# Fitting an antibody Fv to heat shock protein 15

The site on heat shock protein 15, from a Gammaproteobacteria bacterium, posed a problem of mixed chemistry. Small nonpolar side chains and exposed backbone lay among acidic and basic residues, and a binder had to cover that surface without stranding polar groups away from water. Nothing was tested at the bench; all structures and effects on binding are model predictions.

Target sequence: MRIDRWLWCARFFKSRSAAAEAVRGGHVRVNGQRVKPAHAVKIGDALRCTYAHGNERDVAIVGLPKRRGPPAEAAACYVESAESIERRRRAAEERSARTSFAPPTSGRPDKRTRRLLLKARQRGPLSEP

Starting Fv: VH: QVQLQQSGAELVKPGASVKLSCKASGYTFTYSSMHWVKQRPGQGLEWIGEIVPLFDTTNYNQIFEGKATLTVDKSSTTAYLQLSSLTSEDSAVYYCARLYKSYLGMDYWGQGTSVTVSS VL: DIVMTQSPSSLTVTAGEKVTMTCKSSQSFDPDFPEWYFYTWYQQIPGQPPKLLIYWLSKRFSGVPDRFTGSGSGTDFTLTISSVQAEDLAVYYCQNLSRGQRTFGVGTKLELK

Predicted structure:
Amino acid sequence: MRIDRWLWCARFFKSRSAAAEAVRGGHVRVNGQRVKPAHAVKIGDALRCTYAHGNERDVAIVGLPKRRGPPAEAAACYVESAESIERRRRAAEERSARTSFAPPTSGRPDKRTRRLLLKARQRGPLSEP
Amino acid sequence: QVQLQQSGAELVKPGASVKLSCKASGYTFTYSSMHWVKQRPGQGLEWIGEIVPLFDTTNYNQIFEGKATLTVDKSSTTAYLQLSSLTSEDSAVYYCARLYKSYLGMDYWGQGTSVTVSS
Amino acid sequence: DIVMTQSPSSLTVTAGEKVTMTCKSSQSFDPDFPEWYFYTWYQQIPGQPPKLLIYWLSKRFSGVPDRFTGSGSGTDFTLTISSVQAEDLAVYYCQNLSRGQRTFGVGTKLELK
């Protein structure tokens, strides 16, 4: 099964073309190596997916889906390491902390800062619903 | 509660085939992989392979390719191990075990099935 | 193909002693890559199926006493029993669940003197 199809079926990306672009761009490593979108994956392969801002997701392949099914079927295809989950949680907290306001001396909250707070709350992980 | 009930002991002749069963209950059978493990008398554990019932996908230890075949029946929540072209080297206890993805570990094991290959 | 080298092959100890056993994977891992997180330890009491003891390198399975500790880094992984009790007499197996090979170590037999 091709890595780009697997990533799409497992709901790491919303489209197969987005998955293929991420693989071509070196944002997906299989067992520590860059691969082509056509690379065949197998059960037990370790994946590292790198997102914007250097966020990383480490998973092991535990299933090879035949289709892009519901989120529960997609989640059954992999297991994420506890360290990877914790890294993503800390990164989310750091993004939220970066949007805190300086004490106002004369003004209202910055529109840009408010927009960043809303964006950070809405931003999902790689495996979107 | 999770339970894996294995079929009874087998006495078979060299060159024959045998099919062992593992009846699962107490969990969603399709979402967890089922593993098979061989243990010869007085020896360690040897991983045979796994099957994910949801996807019907298998993964074998290379030394068991051609020897072992893993299948499932989702309607009866039963996993099967078929061993072909039996020799005395195949005499062992065979375990089924569930790998629960959240632990990434074989958290429930069957009681084991003894296979004896004798001429 | 991953080879798991487990040592020692056997230990004979007095009740209450601390014991340590090790597993070494033949596969070199990048420390930033998650494969070392998929190491497990099993306990097999004679005449019984194996039981899950430690998963994800260091996490104790439900009901496992605090005297059992898993640790390690890179290719070297250890199981420590801080104070051995009579019910700990068993063979202990490590398993690497990475790379689809699911390889067991050969086991460490723990005996009381």

The prefixes H: and L: mark the antibody's heavy and light chains, each numbered sequentially, and unprefixed residues belong to the target. Each round modified the incumbent, the best design up to that point.

## CDR-H2 and CDR-L1

The first round changed H:Thr57 to Ile and scored below the starting design. In CDR-H2, the threonine had rested against Leu64. Isoleucine might seem a natural partner for leucine, but the variant could not be placed reliably on the target, which left the cause unclear.

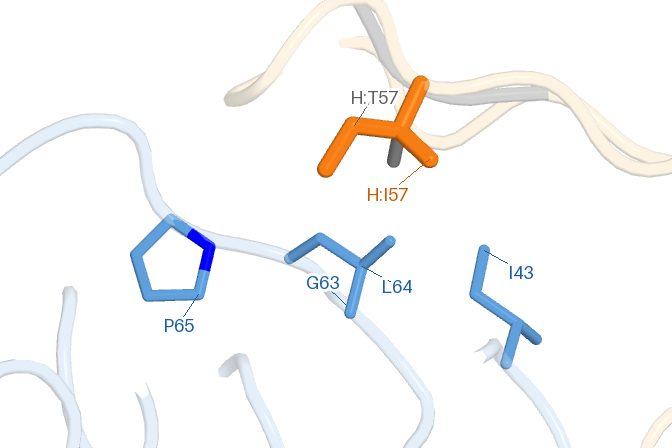
H:Thr57 to Ile, overlaid on the earlier pose near Ile43, Leu64 and Pro65, with the old side chain gray, the new one orange and target residues blue. Here and below, any dashes link polar atoms that lie close in one sampled model; a bond that most other predictions lack is treated as absent in the text.

H:Phe55 to Arg, in round two, was computed to be unfavorable. The ring had covered Gly63, Leu64, Pro65, Ala76 and Cys77, a largely nonpolar patch where a loop met a helix. With arginine the binding mode became uncertain, plausibly because a charged group was costly to bury there.

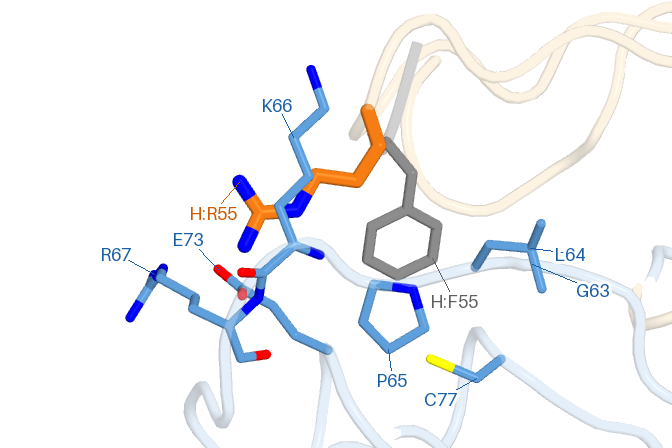
H:Phe55 to Arg, overlaid on the earlier pose among Leu64, Pro65, Lys66 and Arg67.

Round three took L:Phe38 to Met, which scored below the incumbent. This CDR-L1 ring had lain against Ala60, on a target strand. Methionine kept the hydrophobicity but gave no dependable pose, hinting that a rigid, flat shape mattered.

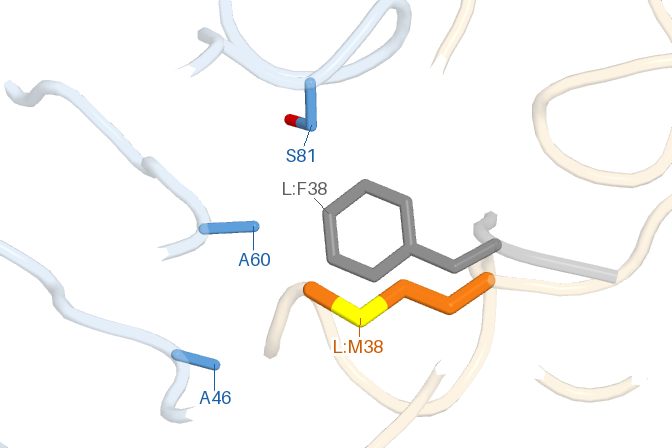
L:Phe38 to Met beside Ala46, Ala60 and Ser81.

Changing L:Glu35 to Gly in round four scored above the incumbent and was carried forward. The glutamate had only grazed Ala46, and the glycine only grazed Glu83. The gains came elsewhere: H:Lys101 in CDR-H3 hydrogen-bonded to the Tyr78 backbone, and L:Trp36 settled against Ser81. Glycine may have let the loop relax, or removed a charge poorly suited to the neighborhood of Glu83.

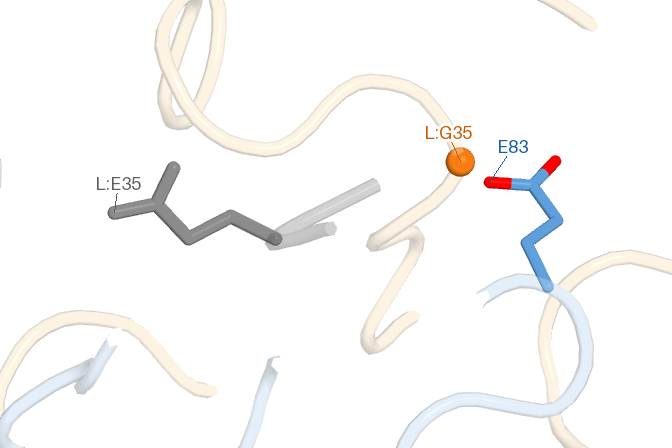
L:Glu35 to Gly near Glu83, with the old binder overlaid on the new pose.

In round five, H:Phe55 to Lys scored far below the new incumbent. The ring had still been covering Gly63, Leu64, Pro65 and Cys77, and lysine, like arginine, left the placement in doubt. Nearby Lys66 may have made a positive charge especially unwelcome.

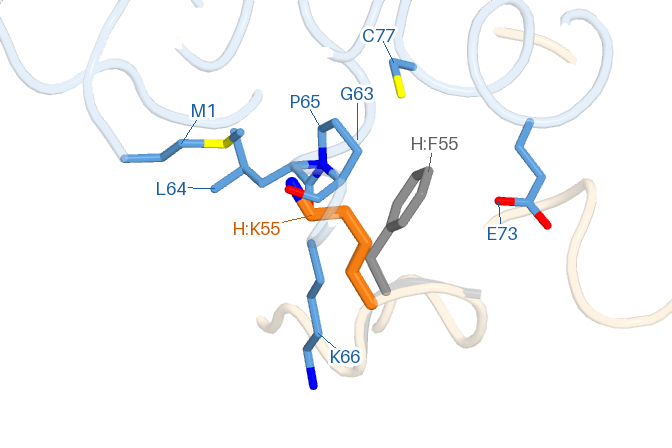
H:Phe55 to Lys, overlaid on the earlier pose near Leu64, Pro65, Lys66 and Glu73.

Round six, H:Phe55 to Gln, was computed to be unfavorable. Glutamine kept only the Pro65 contact, and a new contact between H:Tyr31 and Ala76 did not compensate. Since a neutral side chain also fell short, the common problem was probably the loss of a broad nonpolar face.

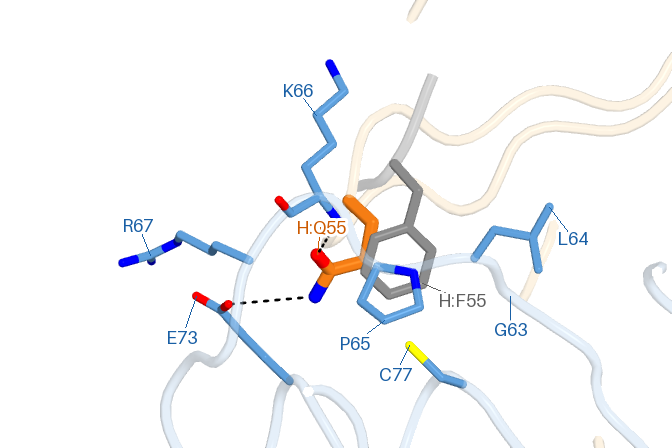
H:Phe55 to Gln beside Gly63, Leu64, Pro65 and Cys77.

Round seven combined H:Val52 to Phe with L:Tyr37 to Lys, and the pair scored above the incumbent and replaced it. In CDR-H2, the valine had merely brushed Ile43 and Val62, whereas the larger ring reached Ala76. The tyrosine, hydrogen-bonded to Glu83 at the start, had since lost steady contact, and lysine formed a salt bridge with that carboxylate.

H:Tyr31 also met Ala76, while H:Phe55 traded Gly63 for contact with Lys66, including a backbone hydrogen bond. Both changes made chemical sense, but their contributions could not be separated.

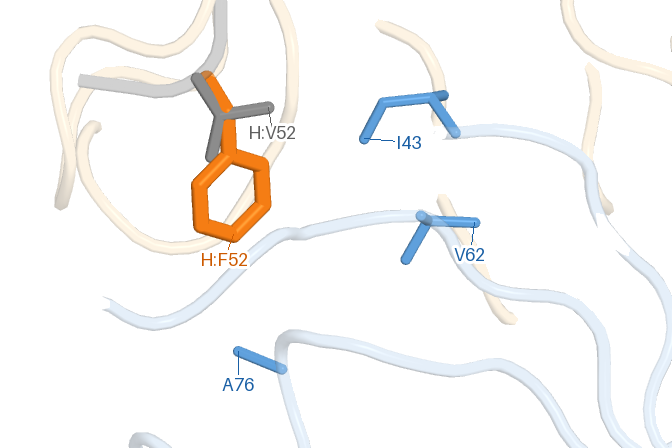
H:Val52 to Phe with Ile43, Val62 and Ala76.

## CDR-L3 and the edge around Gly44

L:Gly100 to Ile scored below the incumbent in round eight. The glycine had sat lightly against Ile43 and Gly44. Isoleucine reached Lys42, but the backbone-to-backbone hydrogen bond between neighboring L:Arg99 and Gly44 disappeared, and H:Phe55 slid from Lys66 toward Gly63. The branched side chain probably kept the main chains from approaching closely.

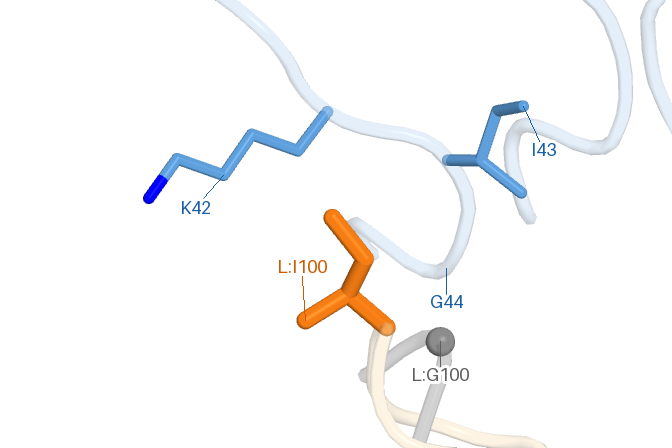
L:Gly100 to Ile beside Lys42, Ile43 and Gly44.

## The helix around Ala76 and its flanks

Round nine paired H:Lys101 to Asn with L:Phe33 to Gln and was computed to be strongly unfavorable. The lysine had hydrogen-bonded to the backbone of Ala75 and Tyr78, while the shorter asparagine retained only the contact with Val79. In CDR-L1, the ring had covered Asn31 and Gly32, which glutamine only skimmed.

The whole pose moved. H:Phe52 left Ala76, and H:Phe55 exchanged its Lys66 interactions for Gly63 and Ala76. A new salt bridge from H:Asp56 to Lys66 did not make up the difference, and either change could have driven the loss.

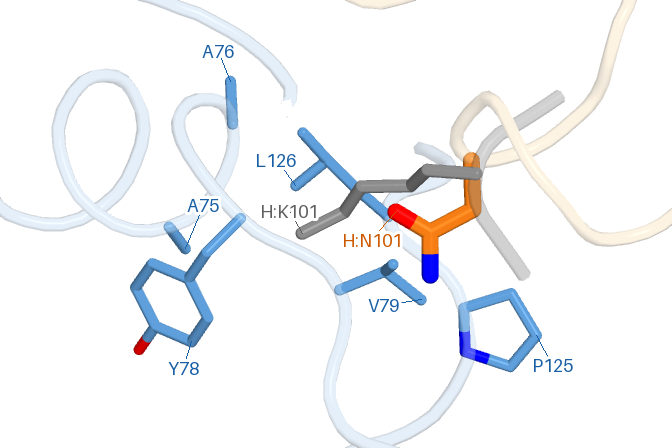
H:Lys101 to Asn near Ala75, Ala76, Tyr78 and Val79.

H:Phe55 to Tyr together with H:Lys101 to Tyr, in round ten, scored far below the incumbent. H:Tyr55 kept most of the old ring's contacts, giving up Cys77 and adding a hydrogen bond to Glu73. H:Tyr101 leaned on Ala76 but lost the Val79 contact and the bonds to Ala75 and Tyr78.

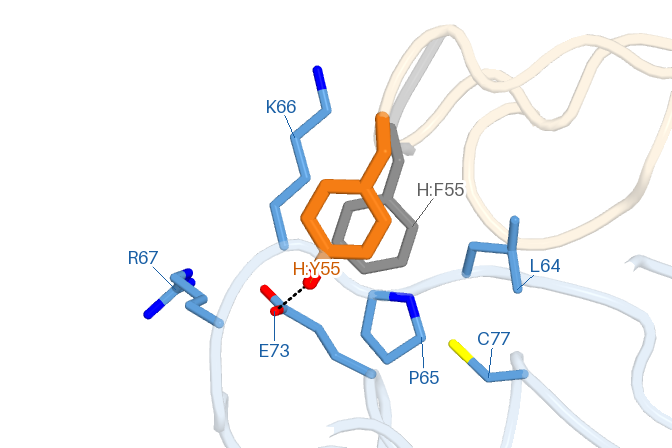
H:Phe55 to Tyr, from the paired change, with Leu64, Pro65, Lys66 and Glu73.

Round eleven made H:Phe55 to Tyr alone and scored about level with the incumbent, which stayed. Tyrosine reproduced the contacts with Leu64, Pro65, Lys66 and Cys77, along with the backbone hydrogen bond. That pointed to the replacement of H:Lys101 as the main cost in round ten. Its long reach and ammonium group presumably suited the exposed carbonyls near the end of the helix.

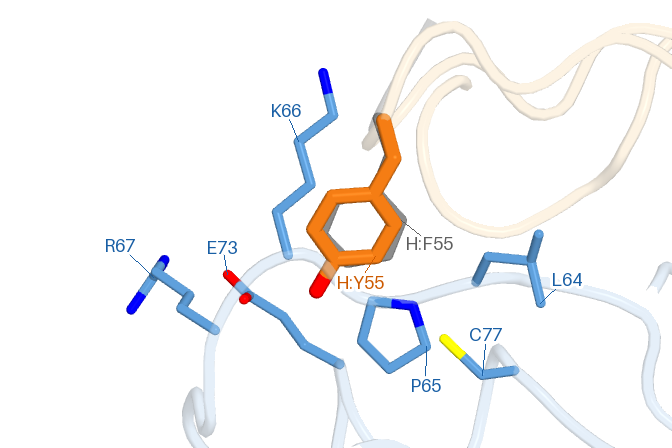
H:Phe55 to Tyr alone, with Leu64, Pro65, Lys66 and Cys77.

## The rim near Ile43, Val79 and Glu83

L:Arg102 to Gly was computed to be roughly neutral in round twelve and was not kept. This CDR-L3 arginine had made only glancing contact with Ile43, and glycine made none that persisted, so there was apparently little to lose.

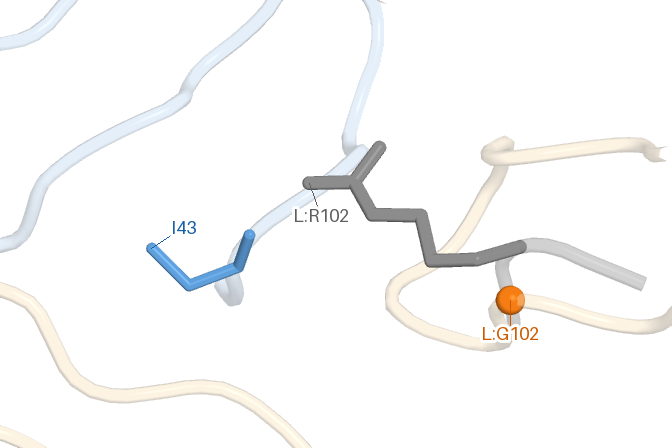
L:Arg102 to Gly near Ile43.

Round thirteen, L:Pro34 to Lys, scored much the same as the incumbent and was set aside. The proline had been at the fringe of Arg48, and lysine was similarly loose against Arg48 and Glu83. Bringing opposite charges near each other did not produce a salt bridge.

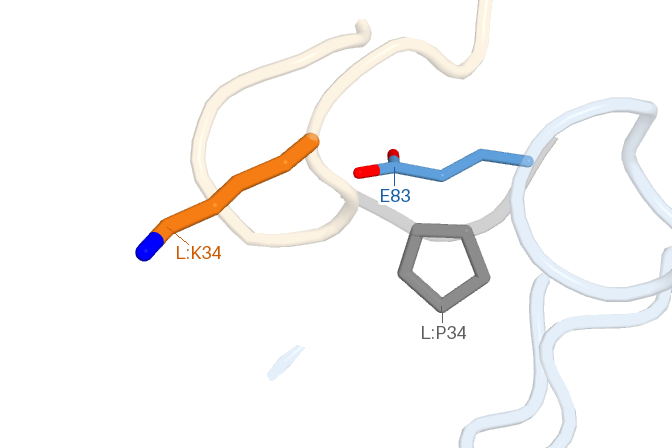
L:Pro34 to Lys near Glu83, with the old binder overlaid on the new pose.

H:Ser102 to Glu, in round fourteen, was computed to be favorable and gave a new incumbent. The serine had no stable partner on the target, and glutamate only brushed Val79, so direct contact did not explain the gain. Adjacent H:Lys101 now lay against Val62, and H:Phe55 shifted its packing from Lys66 to Gly63 while keeping the backbone hydrogen bond. An indirect effect on the seating of CDR-H3 was one possibility.

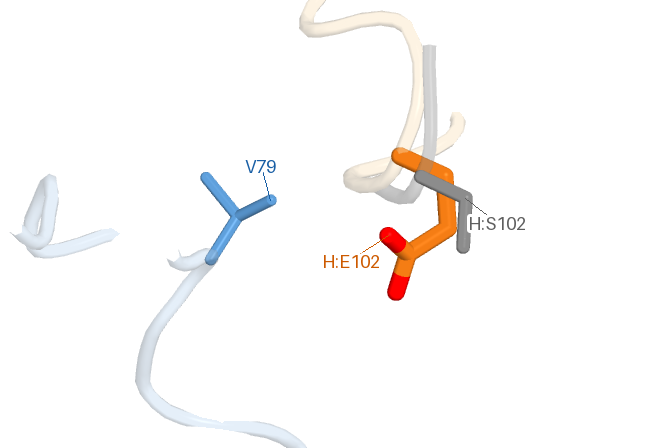
H:Ser102 to Glu beside Val79.

## The surfaces around Val62 and Ala60

Round fifteen joined H:Phe52 to Thr with H:Phe55 to Trp, and the variant scored below the incumbent. H:Phe52 had spanned Val62, Gly63 and Ala76, whereas threonine scarcely reached Val62. Tryptophan preserved the contacts at its own position and spread onto Lys66 and Ala76, but a backbone hydrogen bond between L:Gly100 and Ile43 was lost. One larger ring seemingly could not replace two neighboring ones, though tryptophan was never tested alone.

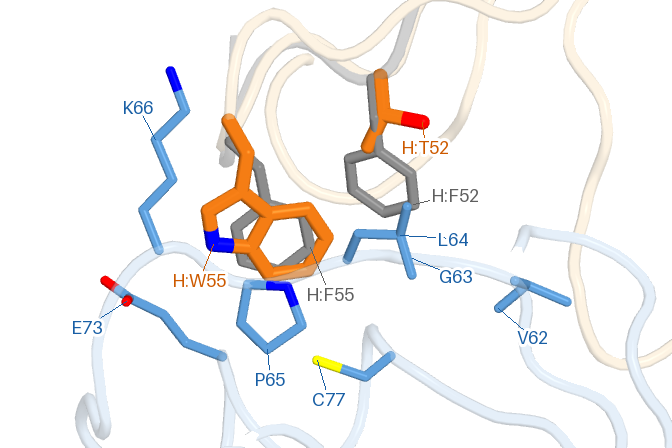
H:Phe55 to Trp and H:Phe52 to Thr, with Val62, Gly63, Leu64, Pro65 and Cys77.

H:Asn59 to Ala with L:Phe38 to Ser was computed to be unfavorable in round sixteen. The asparagine in CDR-H2 had been only marginally in touch with Ile43, while the ring had covered Ala46 and Ala60. Neither replacement held a steady contact. Losing the ring was the likelier cost, consistent with the methionine result, but the pairing left that unproven.

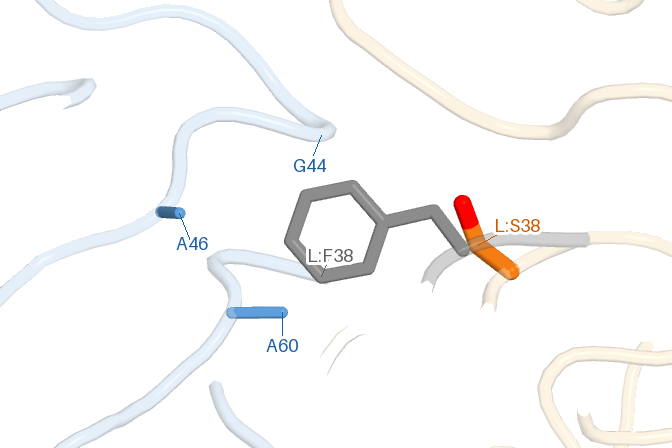
L:Phe38 to Ser near Gly44, Ala46 and Ala60.

## What the site favored

The best design was the one from round fourteen, carrying L:Glu35 to Gly, H:Val52 to Phe, L:Tyr37 to Lys and H:Ser102 to Glu. It scored far above the start, and its interface was predicted with confidence.

Final Fv: VH: QVQLQQSGAELVKPGASVKLSCKASGYTFTYSSMHWVKQRPGQGLEWIGEIFPLFDTTNYNQIFEGKATLTVDKSSTTAYLQLSSLTSEDSAVYYCARLYKEYLGMDYWGQGTSVTVSS VL: DIVMTQSPSSLTVTAGEKVTMTCKSSQSFDPDFPGWKFYTWYQQIPGQPPKLLIYWLSKRFSGVPDRFTGSGSGTDFTLTISSVQAEDLAVYYCQNLSRGQRTFGVGTKLELK

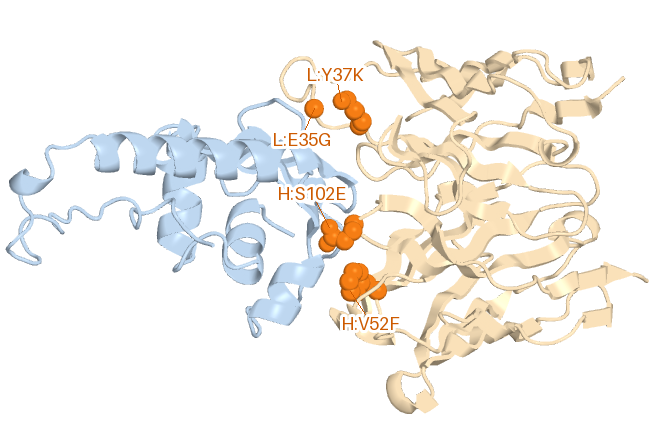
The final complex, with the target pale blue, the binder pale orange and side chains that differ from the start as orange spheres.

The predictions favored aromatic cover for the target's flat, small-residue surfaces. Phe or Tyr at H:55 suited the patch around Leu64, Pro65 and Cys77, with H:Phe52 alongside on Val62, Gly63 and Ala76. On the light chain, L:Phe38 and L:Trp36 covered Ala46 and Ala60, and L:Phe33 lay across Asn31, Gly32 and Arg48, though the last two binder residues were never varied alone.

The favored polar contacts went mainly to backbone: H:Lys101 to Ala75 and Tyr78, L:Asp32 to Arg48, and L:Arg99 and L:Gly100 to Gly44 and Ile43. Glycine at L:35 and glutamate at H:102 seemed to help indirectly. The L:Lys37 salt bridge was not among the final contacts, so the case for it was weaker.

The models argued against charged or amide side chains at H:55, replacing the ring at L:38 or the lysine at H:101, and isoleucine at H:57 or L:100. They favored keeping the rings in place and leaving room for the main chains to meet.